The target was an ArsR/SmtB family transcription factor from Micrococcales. Its site spanned several helices, nearby loops and an arginine-bearing pair of strands.

Target sequence: MNEPRTTDPAVSGVPLPRSTAEELAQTLRAVADPTRLQLLSLILGAEEGRATVGQLAEVLGVSQPTITHHVKILVEDGLLMREREKKYIWLSVASERRAALEDLLR

Starting antibody Fv: VH: EVQLVESGGSVVQPGRALRLSCAASGITLSDYTMYWVRQAPGKGLEWLGYILGGDGNTYYADSVKGRFTISRDNSKNTLYLQMNSLRIEDTAVYYCAKEGYDEDSISISLDVWGQGTTVTVSS VL: QSVLTQPRSVSGSPGQSVTISCTGTSSDIRRYYAVSWYQQHPGKAPKFMIYDNSKRASGVPDRFSGSKSGNTASLIISGLQAEDEADYYCSSLGSSGSLVFGGGTQLTVL

Modelled complex:
Amino acid sequence: MNEPRTTDPAVSGVPLPRSTAEELAQTLRAVADPTRLQLLSLILGAEEGRATVGQLAEVLGVSQPTITHHVKILVEDGLLMREREKKYIWLSVASERRAALEDLLR
Amino acid sequence: EVQLVESGGSVVQPGRALRLSCAASGITLSDYTMYWVRQAPGKGLEWLGYILGGDGNTYYADSVKGRFTISRDNSKNTLYLQMNSLRIEDTAVYYCAKEGYDEDSISISLDVWGQGTTVTVSS
Amino acid sequence: QSVLTQPRSVSGSPGQSVTISCTGTSSDIRRYYAVSWYQQHPGKAPKFMIYDNSKRASGVPDRFSGSKSGNTASLIISGLQAEDEADYYCSSLGSSGSLVFGGGTQLTVL
Repeated sequence: MNEPRTTDPAVSGVPLPRSTAEELAQTLRAVADPTRLQLLSLILGAEEGRATVGQLAEVLGVSQPTITHHVKILVEDGLLMREREKKYIWLSVASERRAALEDLLR
Repeated sequence: EVQLVESGGSVVQPGRALRLSCAASGITLSDYTMYWVRQAPGKGLEWLGYILGGDGNTYYADSVKGRFTISRDNSKNTLYLQMNSLRIEDTAVYYCAKEGYDEDSISISLDVWGQGTTVTVSS
Repeated sequence: QSVLTQPRSVSGSPGQSVTISCTGTSSDIRRYYAVSWYQQHPGKAPKFMIYDNSKRASGVPDRFSGSKSGNTASLIISGLQAEDEADYYCSSLGSSGSLVFGGGTQLTVL
């Protein structure tokens, strides 16, 4: 009588849906930059959860064109929202992405 | 008026190195993201990389990563492309370009281009 | 295989309108995708024409216009003139901050 051998581990789980995995990969590529991580950290920690390009440039010690370049990358991926109020552009984290970003930056 | 003038293009053999220059006037280079773009004969535009204003972080296309290096000299207001281990497929007109600044913009806009400098790699 | 697909060529007669399309073709299409357009005459550097899908660069005639619907951006050239004969490129951010150009469209004015 054959005794069962110890079984090798098996993969039995359901993988992340392909579309979910692709979206996550795109988000990770968008945040894989020290300046963009700093921008997101500053915005999440800001009063009312928003900051201007000028405020971010001052804190990070870089030019406003440089901040705007990084912001374009984050907006293209859907992580940041932009809203003009009078002479200022206000930046906030997209509400549906906030929890994931807060978890990433802990 | 903002102007960009490339120089340093020449005919070189495969495996050699070449440094291109892009002299800027009318702007302070370190305030802007600066791009290198090439165009092989009869082909389209190909992004090679950029250098960010401020801290000068650099980013490269996979096709040239490890072989090409972007730098700038702020005292000369000049952008450089160091090209090592040149291959026949690197034959192209090489352009530098400036990213435009419009605080309301969400796209990458290369608003000023140089006239290009030609690199020919042949044996 | 560009992420941005353009027709290889289009043609039109003087005074007509043409449309040049630029379609995102990969999973990299994101909300807030924005396209820029460049014109290039033979032997010349590209000229900045349109940004943010529809905004004209300074000095560009209003017969050049742009739009975007879904993952397809369009450059529309009305009142075609002989000098509009050129190559046209769209561009956008790709993932990870790369810059992507479409393959280019040769416009012929017949």

Every structure and outcome here was computed from a model of the interface, and none was measured. Numbering runs sequentially along each chain, and residues without a heavy-chain or light-chain label are the target's. Each mutant was built on and compared with the best design so far, called the template.

## Mutant 1

Heavy-chain I108E came with light-chain S27R and L93Y. The isoleucine had grazed His69 and Lys72, the serine's backbone had hydrogen-bonded to Gln26, and the leucine had rested against Lys72, Ile73 and Glu76.

The predicted effect on binding: probable impairment. The glutamate paired with Arg82, the arginine brushed Glu76 and the tyrosine bonded to Lys72. However, the pose shifted, and lost hydrogen bonds, including heavy-chain Tyr59 to Asp33, may have outweighed the gains.

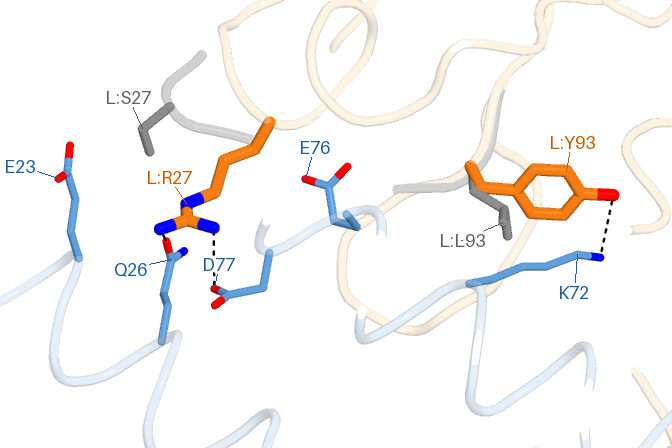
Light-chain L93Y and S27R near Gln26, Lys72 and Glu76, with the old binder laid onto the new pose, old side chains gray, new ones orange and target residues blue. Dashes in these pictures mark polar contacts in a single prediction; some don't hold up in repeat predictions, and the text doesn't count them.

## Mutant 2

Heavy-chain Y50R replaced a tyrosine hydrogen-bonded to His69, and light-chain R30F replaced an arginine salt-bridged to Asp77.

With these on board, engagement was expected to be severely impaired. No reliable pose emerged, so contacts could not explain why.

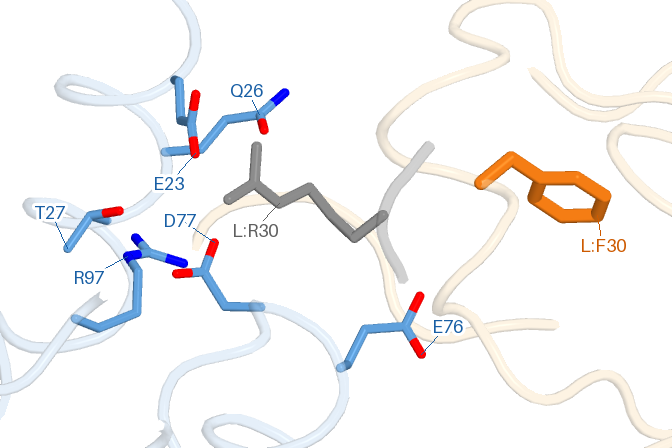
Light-chain R30F near Glu76, Asp77 and Arg97, with the mutant laid onto the earlier pose.

## Mutant 3

Heavy-chain G53Y and Y59H joined light-chain D28S. The glycine's backbone had bonded to Thr66 and the tyrosine to Asp33, while the aspartate had skimmed Gln26.

The modelled interaction lost strength against the template. The new tyrosine kept the backbone bond and leaned on Ser63 and Pro65, but neither histidine nor serine held a contact. Losing the Asp33 bond plausibly mattered.

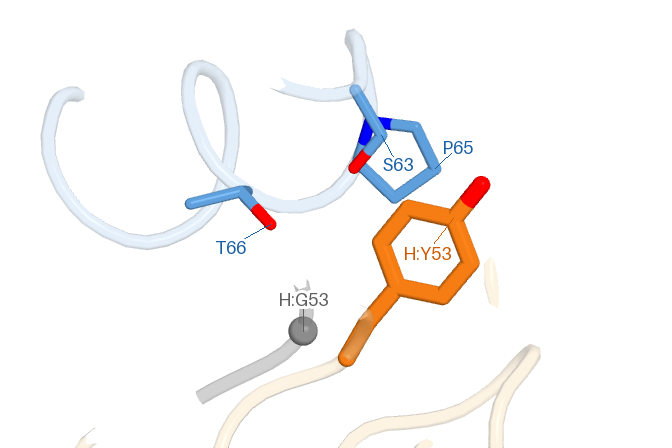
Heavy-chain G53Y beside Ser63, Pro65 and Thr66.

## Mutant 4

Heavy-chain G53D changed the same glycine by Thr66, and light-chain S95R replaced a serine hydrogen-bonded to Arg29.

This pair was predicted to enhance affinity and became the template. In a shifted pose, the aspartate bonded to Ser63 and Thr66, whose hydroxyls suit a carboxylate, and the arginine lay against Gln26. The light chain also gained bonds to Glu76 and Glu96. Either mutation could have been responsible.

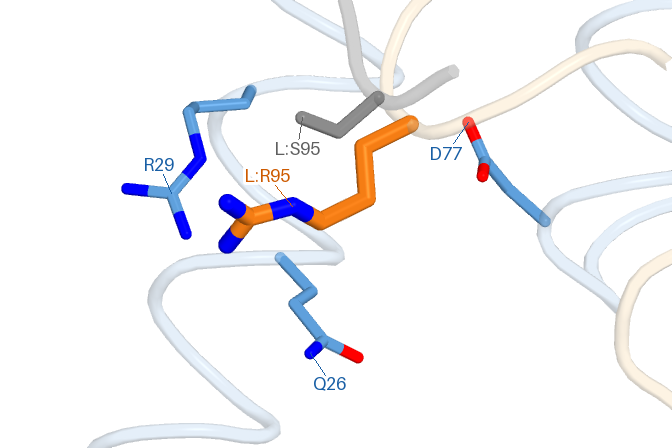
Light-chain S95R near Gln26, Arg29 and Asp77.

## Mutant 5

Heavy-chain Y50I, E103R and I106Y replaced the tyrosine on His69, a glutamate salt-bridged to Arg84 and an isoleucine against Arg82.

Once these were in, predicted binding was far looser. The model gave no dependable pose, though an arginine facing Arg84 would plausibly turn attraction into repulsion.

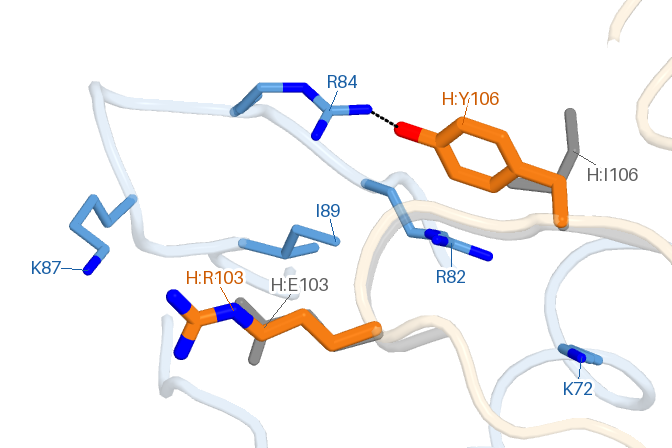
Heavy-chain E103R and I106Y near Arg82, Arg84 and Ile89.

## Mutant 6

Heavy-chain Y59S and light-chain Y32F replaced two tyrosines, the first bonded to Asp33 and the second, through its backbone, to Glu76.

Here was the deal: computed binding was much worse. The serine held no contact, probably being too short to reach Asp33. The phenylalanine only grazed Glu76, and its neighbors lost bonds to Glu76 and Asp77, so both chains may have contributed.

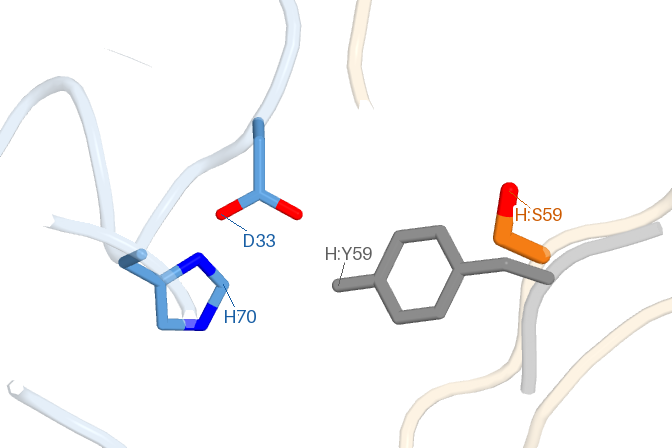
Heavy-chain Y59S near Asp33 and His70.

## Mutant 7

Heavy-chain S105E and I108E changed residues at the fringe of Lys72, while light-chain L93K replaced the leucine against Lys72, Ile73 and Glu76.

The forecast for binding: probable major impairment. The pose was too uncertain to read, but adding three charges where they might be partly buried could have been costly.

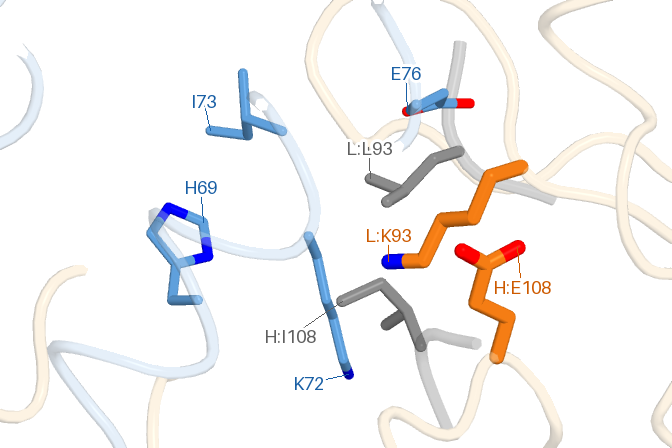
Light-chain L93K and heavy-chain I108E near His69, Lys72, Ile73 and Glu76.

## Mutant 8

Heavy-chain D53L removed the carboxylate bonded to Ser63 and Thr66, and light-chain L93S shortened the leucine lying on Ile73 and nearby residues.

If the binder took on both, engagement was expected to suffer badly. No convincing pose resulted. Putting grease against hydroxyls and a hydroxyl against grease may have mismatched both patches.

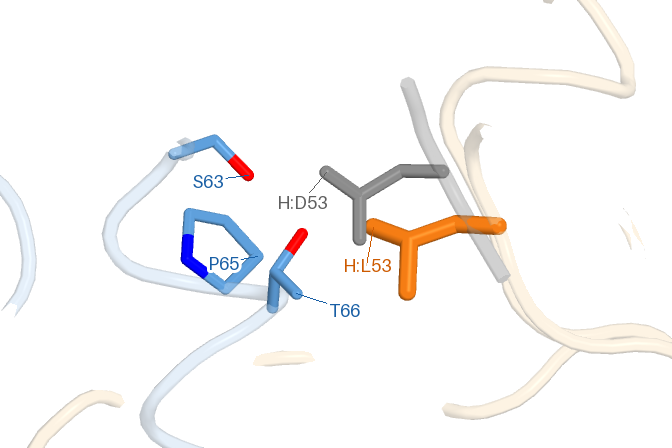
Heavy-chain D53L beside Ser63, Pro65 and Thr66.

## Mutant 9

Heavy-chain E103R and S107T accompanied light-chain L93F. The old residues had, respectively, paired with Arg84, made a backbone bond to Lys72 and covered Ile73.

The predicted interaction lost a great deal of strength. Its geometry was unresolved, but the charge reversal near Arg84 was again a suspect.

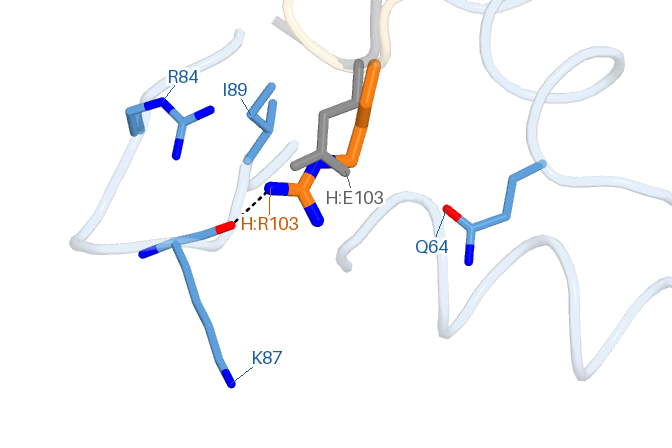
Heavy-chain E103R near Arg84, Lys87 and Ile89.

## Mutant 10

Heavy-chain Y50I replaced the tyrosine bonded to His69, and heavy-chain G54P replaced a glycine with no lasting contact.

The prediction classed this mutant as affinity-enhancing, and it became the template. The isoleucine hardly reached His69, but the proline settled on Val62, while heavy-chain Asp31 and Tyr32 picked up Ser63 and Pro65. Heavy-chain Asp53 lost its bonds to Ser63 and Thr66. New packing and perhaps a stiffer loop seemed to outweigh the losses.

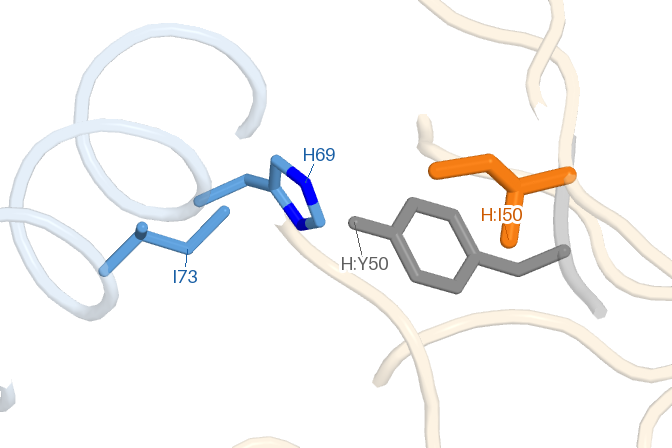
Heavy-chain Y50I beside His69 and Ile73.

## Mutant 11

Heavy-chain T33V and L52Q came with light-chain Y32S. The threonine had sat against His69, the leucine against His69 and His70, and the tyrosine had brushed Val75 and Glu76.

Once these were adopted, modelled binding was tighter, making this the template. The valine stayed on His69. The glutamine kept both histidine contacts and added hydrogen bonds to Asp33, Arg36 and His69, probably helped by an amide's ability to both donate and accept. The serine bonded to Glu76, and light-chain Arg31 gained salt bridges to Glu76 and Asp77. No single mutation could be credited.

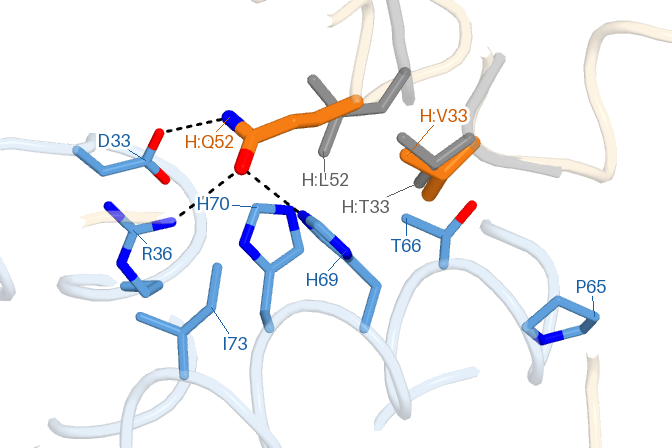
Heavy-chain L52Q and T33V near Asp33, Arg36, His69 and His70.

## Mutant 12

Heavy-chain Y32I, S107N and I108L changed a tyrosine resting on Pro65 and two residues contacting Lys72.

The upshot was worse predicted binding. Both Lys72 contacts survived, but the new isoleucine missed Pro65, and bonds to Arg36 and Ala32 disappeared elsewhere. An aromatic face probably suited the proline ring better.

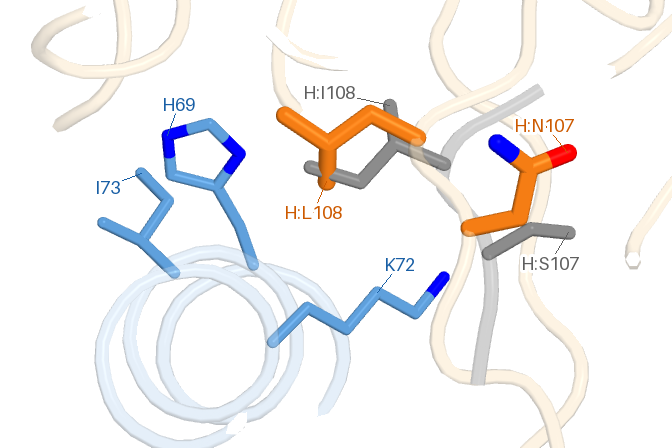
Heavy-chain I108L and S107N near His69, Lys72 and Ile73.

## Mutant 13

Heavy-chain Y101P replaced a tyrosine that bonded to Gln64 and covered Pro65 and Thr68. Light-chain R31G removed the arginine paired with Glu76 and Asp77.

The computed verdict: probable severe impairment. The proline made only a backbone bond to Lys72, and the glycine held nothing. Losing aromatic packing and salt bridges together likely explained the drop.

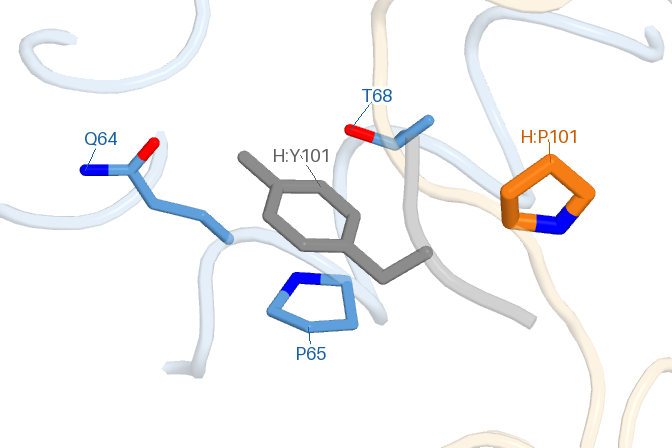
Heavy-chain Y101P beside Gln64, Pro65 and Thr68.

## Mutant 14

Heavy-chain V33I enlarged the valine on His69, and heavy-chain Y101H changed the tyrosine spanning Gln64, Pro65 and Thr68.

With this pair, engagement was expected to be greatly weakened. The isoleucine still touched His69, but the histidine lacked the Gln64 hydrogen bond and Thr68 contact, perhaps through shorter reach. Bonds to Thr35, Arg36 and His70 also went.

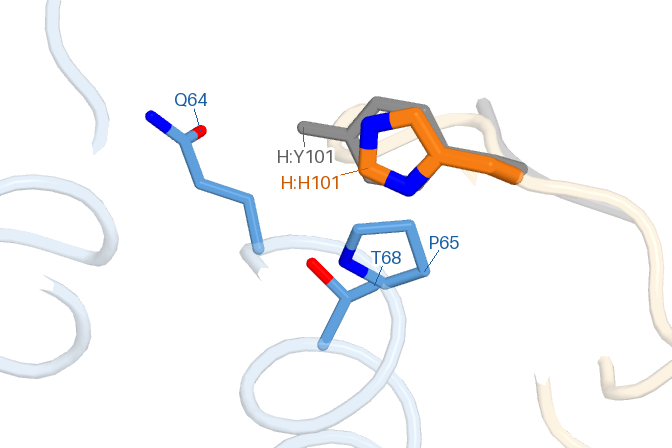
Heavy-chain Y101H beside Gln64, Pro65 and Thr68.

## Mutant 15

Heavy-chain D31Q, Y59R and D104W replaced an aspartate on Ser63, the tyrosine bonded to Ala32 and Asp33, and an aspartate paired with Arg84.

The modelled interaction lost strength. The glutamine kept a backbone bond to Ser63, and the tryptophan traded the salt bridge for packing on Arg84 and Ile89 and a backbone bond to Arg82. The arginine found no partner, and heavy-chain Gln52 lost its bonds to Asp33, Arg36 and His69, suggesting that a disrupted polar network contributed.

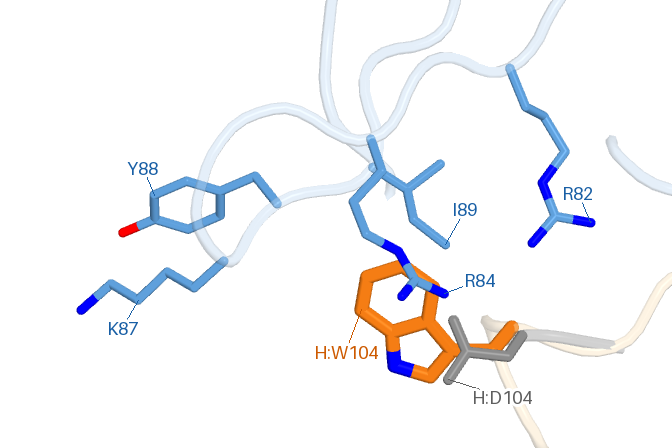
Heavy-chain D104W near Arg82, Arg84 and Ile89.

## Mutant 16

Heavy-chain Y32K, V33T and D53E changed the tyrosine on Pro65, the valine on His69 and the aspartate by then bonded to Thr35 and His70.

This mutant was predicted to lower affinity sharply. The lysine lost Pro65, the threonine only skimmed His69, and the glutamate switched to Val62, Ser63 and Thr66. Those contacts apparently could not offset poorer packing and the loss of heavy-chain Gln52's bonds to Asp33 and Arg36.

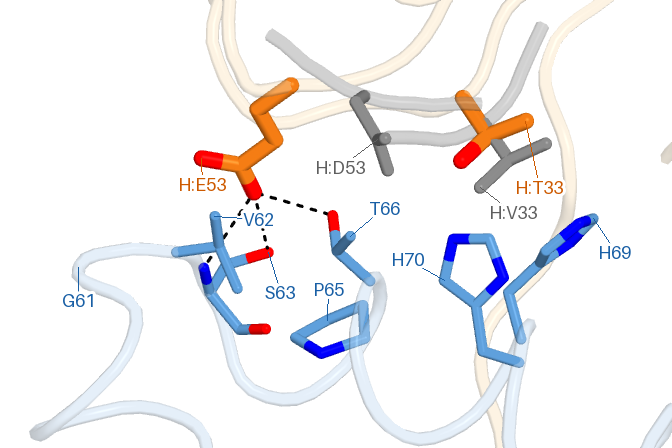
Heavy-chain D53E and V33T near Ser63, Thr66, His69 and His70.

## What the predictions favored

The best design was mutant 11, with far better predicted binding than the start. It carried heavy-chain T33V, Y50I, L52Q, G53D and G54P, plus light-chain Y32S and S95R.

Final sequence: VH: EVQLVESGGSVVQPGRALRLSCAASGITLSDYVMYWVRQAPGKGLEWLGIIQDPDGNTYYADSVKGRFTISRDNSKNTLYLQMNSLRIEDTAVYYCAKEGYDEDSISISLDVWGQGTTVTVSS VL: QSVLTQPRSVSGSPGQSVTISCTGTSSDIRRSYAVSWYQQHPGKAPKFMIYDNSKRASGVPDRFSGSKSGNTASLIISGLQAEDEADYYCSSLGRSGSLVFGGGTQLTVL

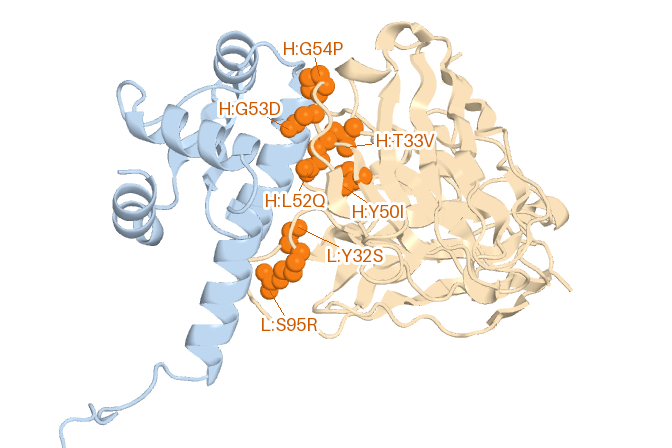
The final complex, with the target pale blue, the binder pale orange and side chains differing from the start as orange spheres.

Since mutations always came in groups, preferences at single positions remained inferences. Around Asp33, Thr35, Arg36, His69 and His70, the predictions favored a hydrogen-bond network from heavy-chain Gln52, Asp53, Asn57, Tyr59 and Glu99. They favored aromatic rings on Pro65, from heavy-chain Tyr32 and Tyr101, and compact nonpolar side chains on Val62, His69 and Ile73, from heavy-chain Pro54 and Val33 and light-chain Leu93.

Charge matching completed the interface: heavy-chain Glu103 and Asp104 met Arg84, while light-chain Arg31 met Glu76 and Asp77, with light-chain Ser32 adding hydrogen bonds. The predictions argued against a positive charge facing Arg84, glutamate at heavy-chain 108, and replacing light-chain Leu93 or the heavy-chain tyrosines at 32, 59 and 101.